# Reworking a helical minibinder against sporulation initiation phosphotransferase F

The target, bacterial sporulation initiation phosphotransferase F: MRGKNQAVLVVDDCQGILDTLETILGDDFQVMVALNATRAMKILSRVTPAMIFLDCMMPGFNGFQLLREIKQMSIESKIVVITASIFDEILEEIDWLGVDGLVQKPFDVSQIIDVTEKLMLQAS

The starting binder, 85 residues long: PSIEERIRRARQEIINTVLEVAKIARQVPSNLPDEVKEIAREYKAEFDAAEAEGNYEEMLRVAKKYAPKMEALLEKAKALLAAAQ

Predicted starting complex, target first:
């Protein structure tokens, strides 16, 4: 726990994903979790995390709207999309990739660690 | 690293290159978004076919085949940005 100076927000409607990312990132970061956009926006109104991990919705799911709202906030958080969506579908729907990272589910621990380290080096 | 890890790393390299192209495409009007989507569709078709057969060597080969194509778009994107400045 000592040495944690930065917060990470994880937004996903699957508790299993929230638990997994808490396990991967929890030793190095203060991990906050949100099961939905409303909770995520409440957290973001009080805290600017270093990183946001976000599952973007397929049609009928609210993740693309949440991404647009986060981008309109003009916060300095790094944004990583984690999604089960097929790669080319994301390219068609996402607001022409105004995000810092993209990880396709299923993912392994190394992919999360690698994207986190890469983006935190850029932020410093 | 396992073959599965090598495949995931190769896929991630393509994704990272796409994000670099997109950063430039947001700054310069271009056909880059459409060009990226065309390469991505070709890549997906071949990769998904290999994955459906459980052919890990073919999955890795496909990712390595398409990574240079996406890198070439990045070089094109950098040239377009330089010309616009």
């Amino acid at each position: 726990m000592r040495g944690k100076n930065q917060a990470v927000l994880v937004v996903d409607d699957c508790q299993g994903i929230l638990d997994t990312l808490e396990t991967i990132l929890g030793d190095d970061f203060q991990v906050m979790v949100a099961l939905n956009a409303t909770r995520a926006m409440k957290i973001l109104s009080r805290v600017t995390p270093a990183m946001i991990f976000l599952d973007c919705m397929m049609p009928g799911f609210n993740g693309f709207q949440l991404l647009r709202e986060i981008k309109q906030m003009s916060i300095e958080s790094k944004i990583v999309v984690i999604t089960a969506s097929i790669f080319d579908e994301i390219l068609e729907e996402i607001d022409w990739l105004g995000v810092d990272g993209l990880v396709q589910k299923p993912f392994d621990v190394s992919q999360i660690i690698d994207v986190t380290e890469k983006l935190m080096l850029q932020a410093s | 690293p396992s073959i599965e890890e090598r495949i995931r790393r190769a896929r991630q390299e393509i994704i990272n290159t796409v994000l670099e192209v997109a950063k430039i495409a947001r700054q310069v009007p271009s056909n880059l978004p459409d060009e990226v989507k065309e390469i991505a569709r070709e890549y997906k078709a071949e990769f998904d076919a290999a994955e459906a057969e459980g052919n890990y060597e073919e999955m890795l080969r496909v990712a390595k085949k398409y990574a240079p194509k996406m890198e070439a778009l990045l070089e094109k994107a950098k040239a377009l940005l330089a010309a616009a400045q």

The site combined a largely hydrophobic helical stretch of the target, from Ile86 to Gly98, with the strand from Gly101 to Gln104 and the loop carrying Asp108. The binder met it with two helices. On the first, Arg8 formed a salt bridge with the target's Asp108, and Gln12 hydrogen-bonded to Gln111 and the backbone of Leu102. On the second, Ala40 and Tyr43 lay against the target's Phe87, and Pro33 against its Trp96.

Structures and outcomes alike were computed, so every effect on binding is an informed guess and none was measured. All swaps were in the binder, and each mutant was built from and compared with the best design so far, the incumbent.

## Glu5→Gln, Pro33→Phe and Ala40→Ile

The first mutant combined Glu5→Gln, Pro33→Phe and Ala40→Ile, and was favored by the calculation. Ala40 had reached only the target's Phe87, whereas the longer, branched isoleucine also met Ile90 and Leu91. Phe33 gave up the proline's contact with Trp96 and settled against the target's Ile94 and Leu97. Gln5 merely grazed the target's Asp108.

The binder's Lys37 lost its salt bridge to Glu92, while its Arg41 gained contact with Leu91. Fuller coverage of the target's hydrophobic helix probably outweighed the lost charge pair, though no single swap could be credited. All three were carried forward.

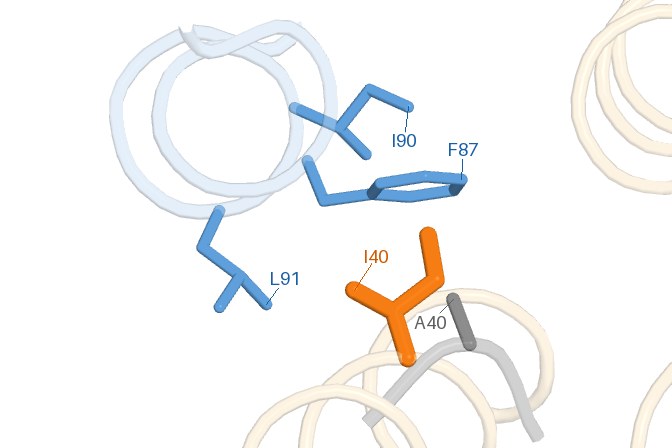
Ala40→Ile beside the target's Phe87, Ile90 and Leu91, with the old side chain in gray, the new one in orange and target residues in blue. Throughout, dashed lines are the polar contacts of just the one model drawn; the discussion ignores those that don't recur across predictions.

## Arg11→Tyr, Glu20→Asp and Phe33→Trp

Together, Arg11→Tyr, Glu20→Asp and Phe33→Trp gave a predicted loss. Tyr11 looked useful, lying against the target's Ile86 and Phe87 and hydrogen-bonding to Gln104, where the arginine had made only glancing contact. But Asp20, a methylene shorter than glutamate, no longer paired with the target's Lys118. Trp33 traded Ile94 and Leu97 for Ile90 and Trp96, and the binder's Ile14 came off Phe87. These changes may have cost more than the tyrosine added.

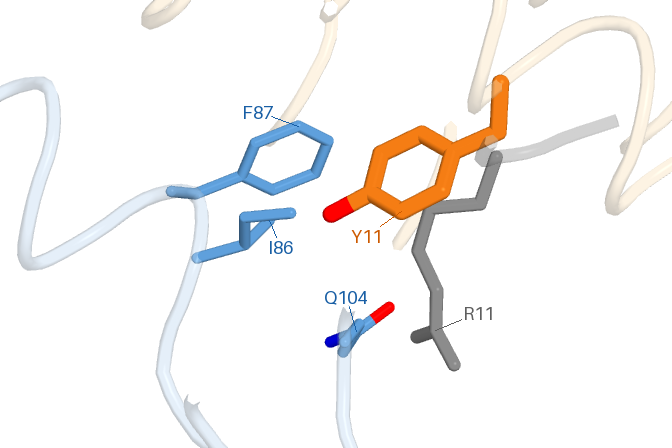
Arg11→Tyr with the target's Ile86, Phe87 and Gln104.

## Gln5→Asn and Arg8→Trp

The calculation disfavored Gln5→Asn with Arg8→Trp. Arg8 had rested against the target's Pro106 and formed a salt bridge with Asp108. The neutral indole only brushed Pro106, Phe107 and Gln111, and the binder's Ile14 again left Phe87. Asn5 did hydrogen-bond to Asp108, but that was apparently a poor replacement for the charge pair.

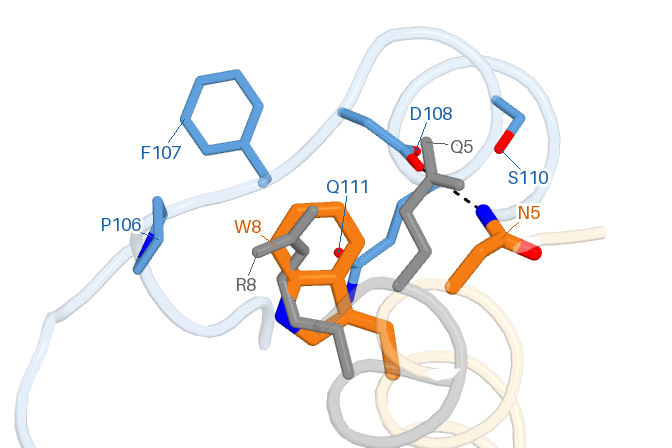
Arg8→Trp and Gln5→Asn near the target's Pro106, Phe107, Asp108, Ser110 and Gln111.

## Leu19→Arg, Lys37→Glu and Tyr43→Thr

For Leu19→Arg, Lys37→Glu and Tyr43→Thr, the predicted effect was strongly negative. The model could not place this mutant reliably, so only the old contacts were informative. Leu19 had sat against the target's Gly101 and Leu102, Lys37 against Leu91, and Tyr43 against Phe87. Putting a long, charged side chain against the strand while shortening two others over the hydrophobic helix plausibly undermined both halves of the interface.

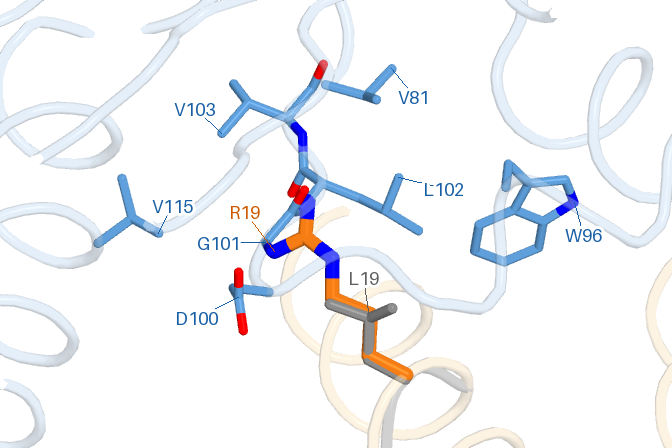
Leu19→Arg, laid onto the earlier design's pose, with target residues including Asp100, Gly101, Leu102 and Val103.

## Arg11→Ser, Gln12→Met and Arg26→Lys

A large predicted loss followed Arg11→Ser, Gln12→Met and Arg26→Lys. Gln12's amide had hydrogen-bonded to the target's Gln111 and Leu102 backbone; methionine, similar in size but nonpolar, only skimmed that surface. Ser11 made no lasting contact, and Lys26 came close to a like charge, the target's Lys71.

Elsewhere, the binder's Arg8 lost its salt bridge, and its Ile14 and Lys37 lost their hydrophobic contacts. The missing hydrogen bonds, which may have held the first helix in register, were a reasonable suspect.

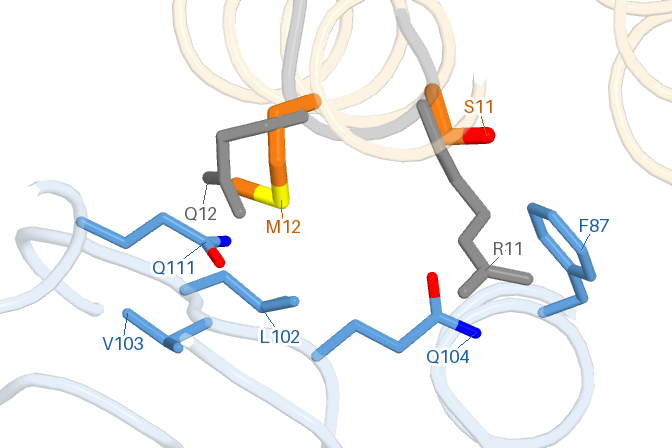
Gln12→Met and Arg11→Ser with the target's Phe87, Leu102, Val103, Gln104 and Gln111.

## Arg8→Thr, Arg11→Ile and Lys44→Asp

With Arg8→Thr, Arg11→Ile and Lys44→Asp, the binder was much less likely to bind, by the model. Lys44 had done two jobs, laying its aliphatic stem across the target's Phe87 and Leu91 and pairing its amine with Asp88. Aspartate was too short for the first and had the opposite charge to that needed for the second. Thr8 also gave up the bridge to the target's Asp108. Ile11's contact with Phe87 evidently did not compensate.

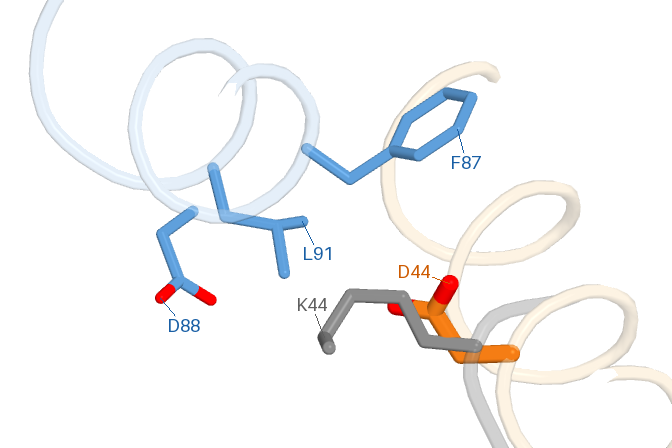
Lys44→Asp beside the target's Phe87, Asp88 and Leu91.

## Ile15→Leu and Ala22→Phe

Pairing Ile15→Leu with Ala22→Phe produced a predicted gain. Ala22 had scarcely reached the target's Leu97, while the phenylalanine extended to Trp96, bringing one aromatic ring against another. Leu15 kept the isoleucine's partners on the target, Ile86, Phe87 and Leu102, and the binder's Arg41 let go of Leu91.

The new ring was the more visible explanation, but leucine's greater helix propensity or different branching could also have helped. This mutant became the incumbent.

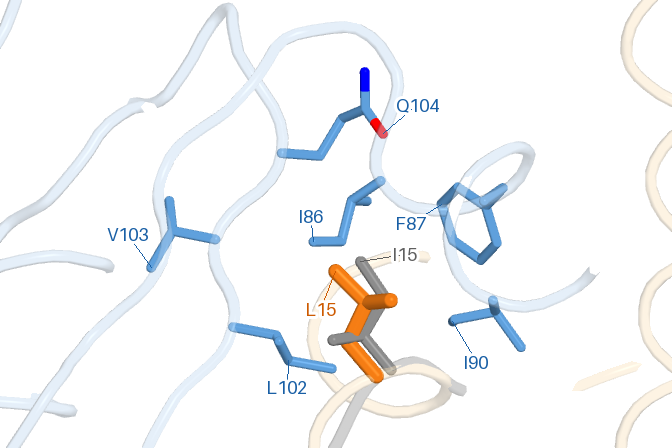
Ile15→Leu among the target's Ile86, Phe87, Ile90, Leu102, Val103 and Gln104.

## Gln5→His and Arg8→Glu

The predicted effect of Gln5→His and Arg8→Glu was negative. Glu8 put a carboxylate near the target's Asp108, presumably turning attraction into repulsion. His5 hydrogen-bonded to that aspartate, and the binder's Val18 and Phe22 both picked up the target's Ile90. As with Asn5, a hydrogen bond from position 5 did not rescue a mutant lacking Arg8.

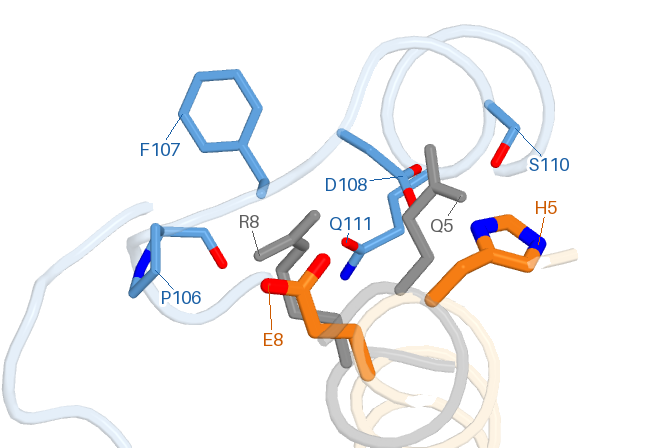
Arg8→Glu and Gln5→His near the target's Pro106, Phe107, Asp108, Ser110 and Gln111.

## Arg11→Asp and Phe22→Asn

The mutant carrying Arg11→Asp and Phe22→Asn was strongly disfavored by the calculation. In the incumbent, Arg11 lay along the target's Phe87 and Gln104, and Phe22 against Trp96. Asp11 retained only a light touch on Gln104, and Asn22 just reached Asp95. Both swaps replaced a large side chain with a short polar one, probably leaving the target's aromatic rings less well covered.

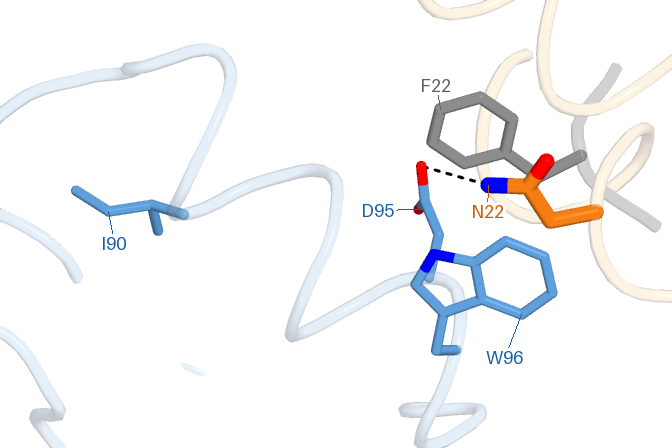
Phe22→Asn with the target's Ile90, Asp95 and Trp96.

## Val18→Leu and Arg26→Lys

Val18→Leu with Arg26→Lys left predicted binding essentially unchanged. Leu18 reached the target's Leu91, where valine had only grazed Ile90. Lys26 exchanged the arginine's contact with Leu97 for a salt bridge and a backbone hydrogen bond to the target's Asp95, and the binder's Leu19 gained Val99. The contacts did not explain why these additions brought no benefit, and the incumbent stayed.

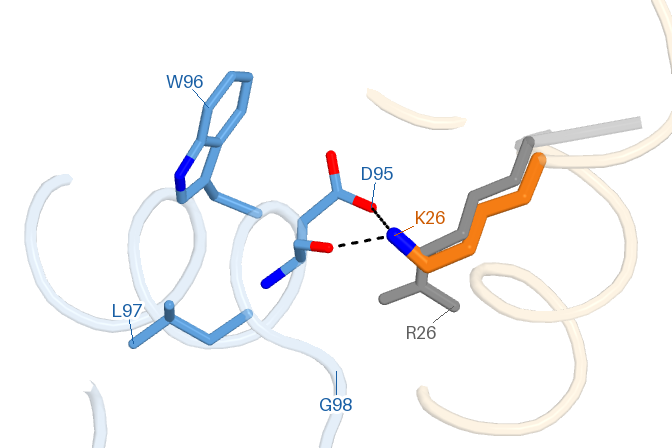
Arg26→Lys near the target's Asp95, Trp96, Leu97 and Gly98.

## Leu19→Val

On its own, Leu19→Val made the binder more likely to bind, by the model. The smaller side chain kept the target's Gly101 and Leu102 and added Asp100, while the binder's neighboring Glu20 regained its salt bridge with Lys118. Glycine offers no side chain, so a compact residue may have let the helix sit more snugly against the strand. That reading also fitted the earlier mutant with the much longer Arg19. Val19 was kept.

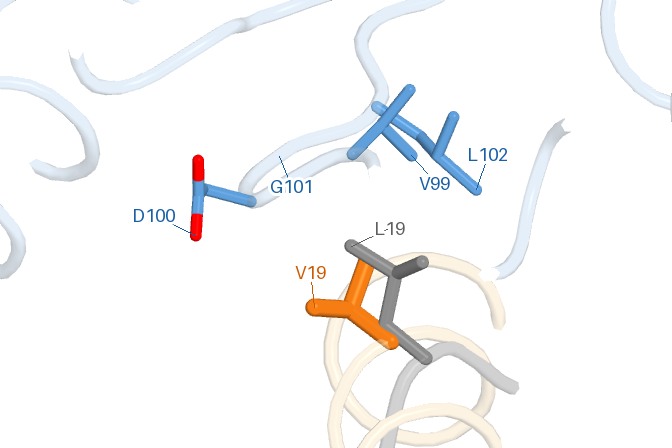
Leu19→Val against the target's Val99, Asp100, Gly101 and Leu102.

## Arg26→Ile, Phe33→Glu and Tyr43→Leu

Combining Arg26→Ile, Phe33→Glu and Tyr43→Leu led to a predicted loss. Ile26 still met the target's Leu97, and Leu43 still met Phe87. Glu33, however, found no stable partner, leaving Ile94 and Leu97 without the phenyl ring, and this seemed the likeliest cost. The binder's Lys44 also came off Leu91, although its Arg11, Ile40 and Arg41 gained contacts.

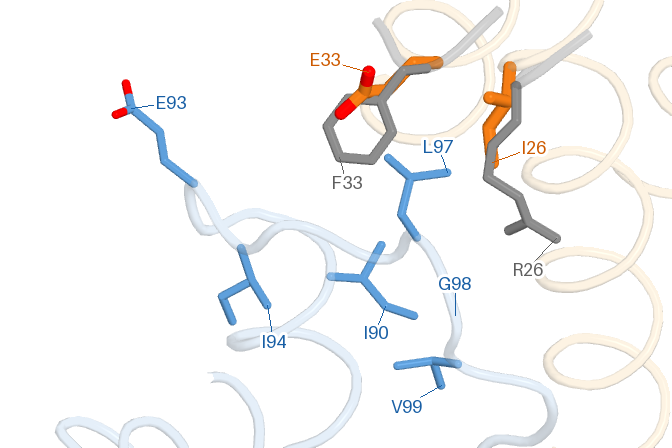
Arg26→Ile and Phe33→Glu with target residues including Ile90, Glu93, Ile94 and Leu97.

## Tyr43→Lys and Lys69→Arg

Tyr43→Lys and Lys69→Arg were jointly disfavored by the calculation. Position 69, on the third helix, made no persistent target contact with either side chain, which pointed toward position 43. Tyrosine had covered the target's Phe87, and lysine did not.

The binder shifted, with its Arg11 and Leu15 also leaving Phe87 and its Lys37 leaving Leu91, while the first helix gained contacts with the target's Val103, Gln104 and Phe107. Tyr43 may therefore have helped anchor the whole cluster around Phe87.

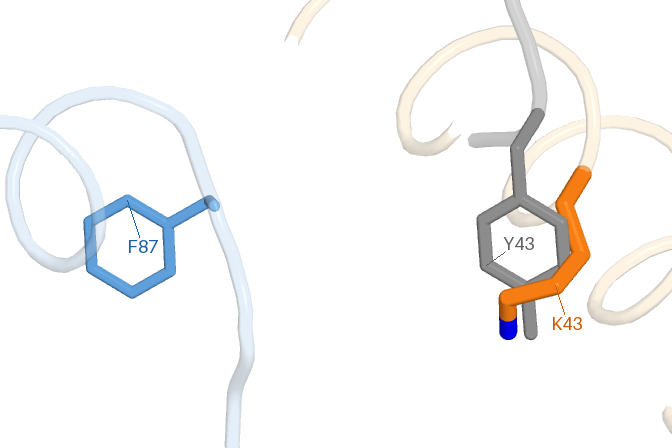
Tyr43→Lys beside the target's Phe87.

## Arg8→Phe and Val18→Phe

Introducing Arg8→Phe and Val18→Phe had a sharply negative predicted effect. Both rings found partners on the target: Phe8 met Pro106 and Phe107, and Phe18 met Ile90, Trp96 and Leu102. The binder's Arg11 and Ile14 gained contacts too. Yet the bridge to Asp108 was gone, and the binder's Val19 lost Asp100, perhaps because the bulk at position 18 propped the helix away from the strand. The contacts only partly accounted for so large a loss.

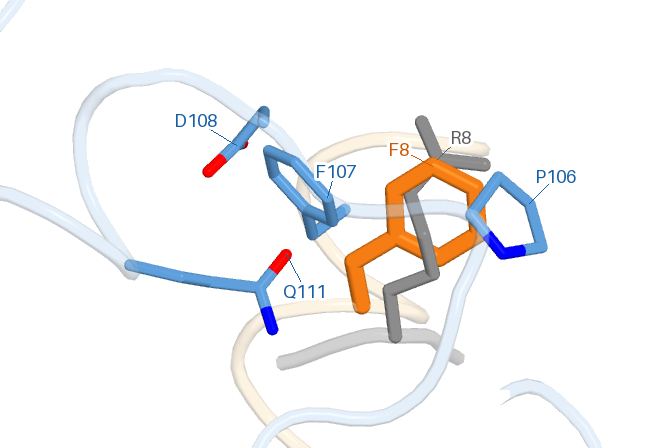
Arg8→Phe with the target's Pro106, Phe107, Asp108 and Gln111.

## Arg8→Ile, Glu20→Val and Phe22→Leu

The calculation came out heavily against Arg8→Ile, Glu20→Val and Phe22→Leu. Ile8 still touched the target's Asp108 but could not pair with its charge, and Val20 lost the bridge to Lys118. Leu22 moved from the phenylalanine's partners, Trp96 and Leu97, to Ile94 and Asp95. The binder slid, its Arg11 and Leu15 leaving Phe87, as might be expected once the first helix had lost both of its salt bridges.

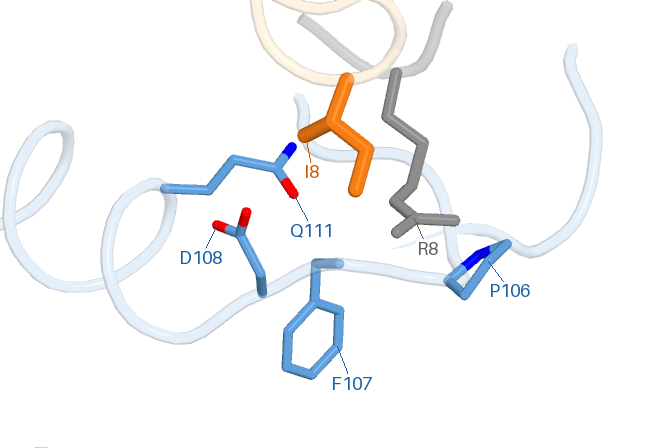
Arg8→Ile near the target's Pro106, Phe107, Asp108 and Gln111.

## Ile14→Ala, Glu20→Ala and Lys44→Asn

Ile14→Ala, Glu20→Ala and Lys44→Asn together brought a large predicted loss. Ala14 gave up a marginal contact with the target's Phe87, and Ala20 the bridge to Lys118. Asn44 lost Asp88 and Leu91, and barely reached Phe87. In the shifted pose, the binder's Arg11, Leu15 and Tyr43 all left Phe87 as well. A restored salt bridge between its Lys37 and the target's Glu92 was apparently little compensation.

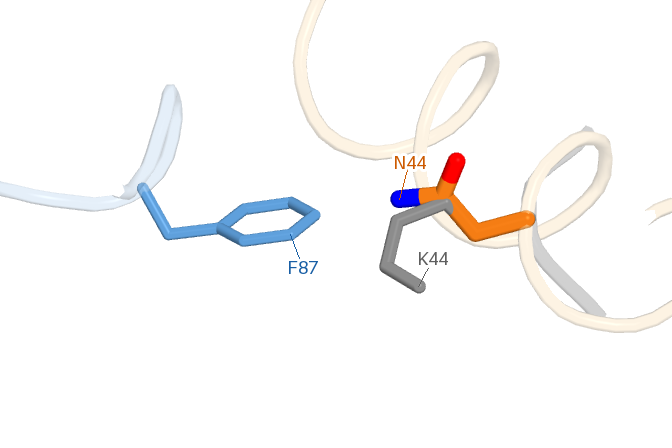
Lys44→Asn and the target's Phe87, with the old binder laid onto the new pose.

## The overall best design

The best design was the incumbent established by Leu19→Val: PSIEQRIRRARQEILNTVVEVFKIARQVPSNLFDEVKEIIREYKAEFDAAEAEGNYEEMLRVAKKYAPKMEALLEKAKALLAAAQ

It differed from the start by Glu5→Gln, Ile15→Leu, Leu19→Val, Ala22→Phe, Pro33→Phe and Ala40→Ile. The calculation strongly favored it over the starting binder and modelled its interface with confidence.

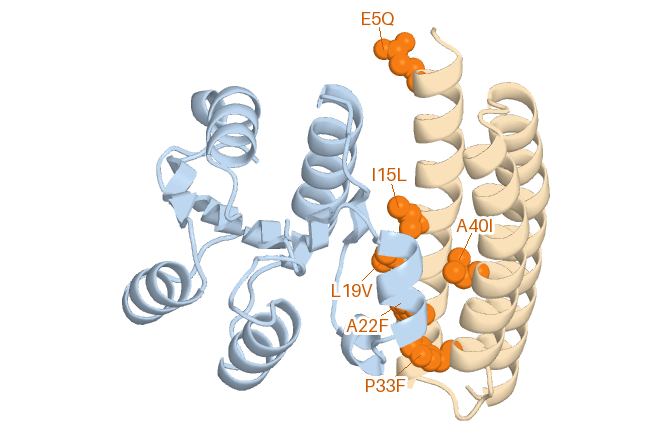
The final complex, with the target in pale blue, the binder in pale orange and side chains that differ from the start as orange spheres.

## What the predictions favored at this site

The predictions favored a well-covered hydrophobic center. The target's Phe87 was surrounded by the binder's Leu15, Ile40 and Tyr43 and the stems of Arg11 and Lys44, with Lys37 helping to cover neighboring Leu91. Farther along, phenylalanines at binder positions 22 and 33 suited the target's Ile94, Trp96 and Leu97. Position 19, facing Gly101, did best with compact valine, the only swap tested alone.

Around that center, the favored designs kept specific polar pairs: the binder's Arg8 with the target's Asp108, Glu20 with Lys118, Lys44 with Asp88, and Gln12 with Gln111 and the Leu102 backbone. Every mutant that replaced one of these binder residues was disfavored, though always with other swaps present.

The predictions argued against trading those pairs for extra hydrophobic contact, placing an acid opposite the target's Asp88 or Asp108, and putting short polar or charged side chains where the binder's rings had covered the hydrophobic helix.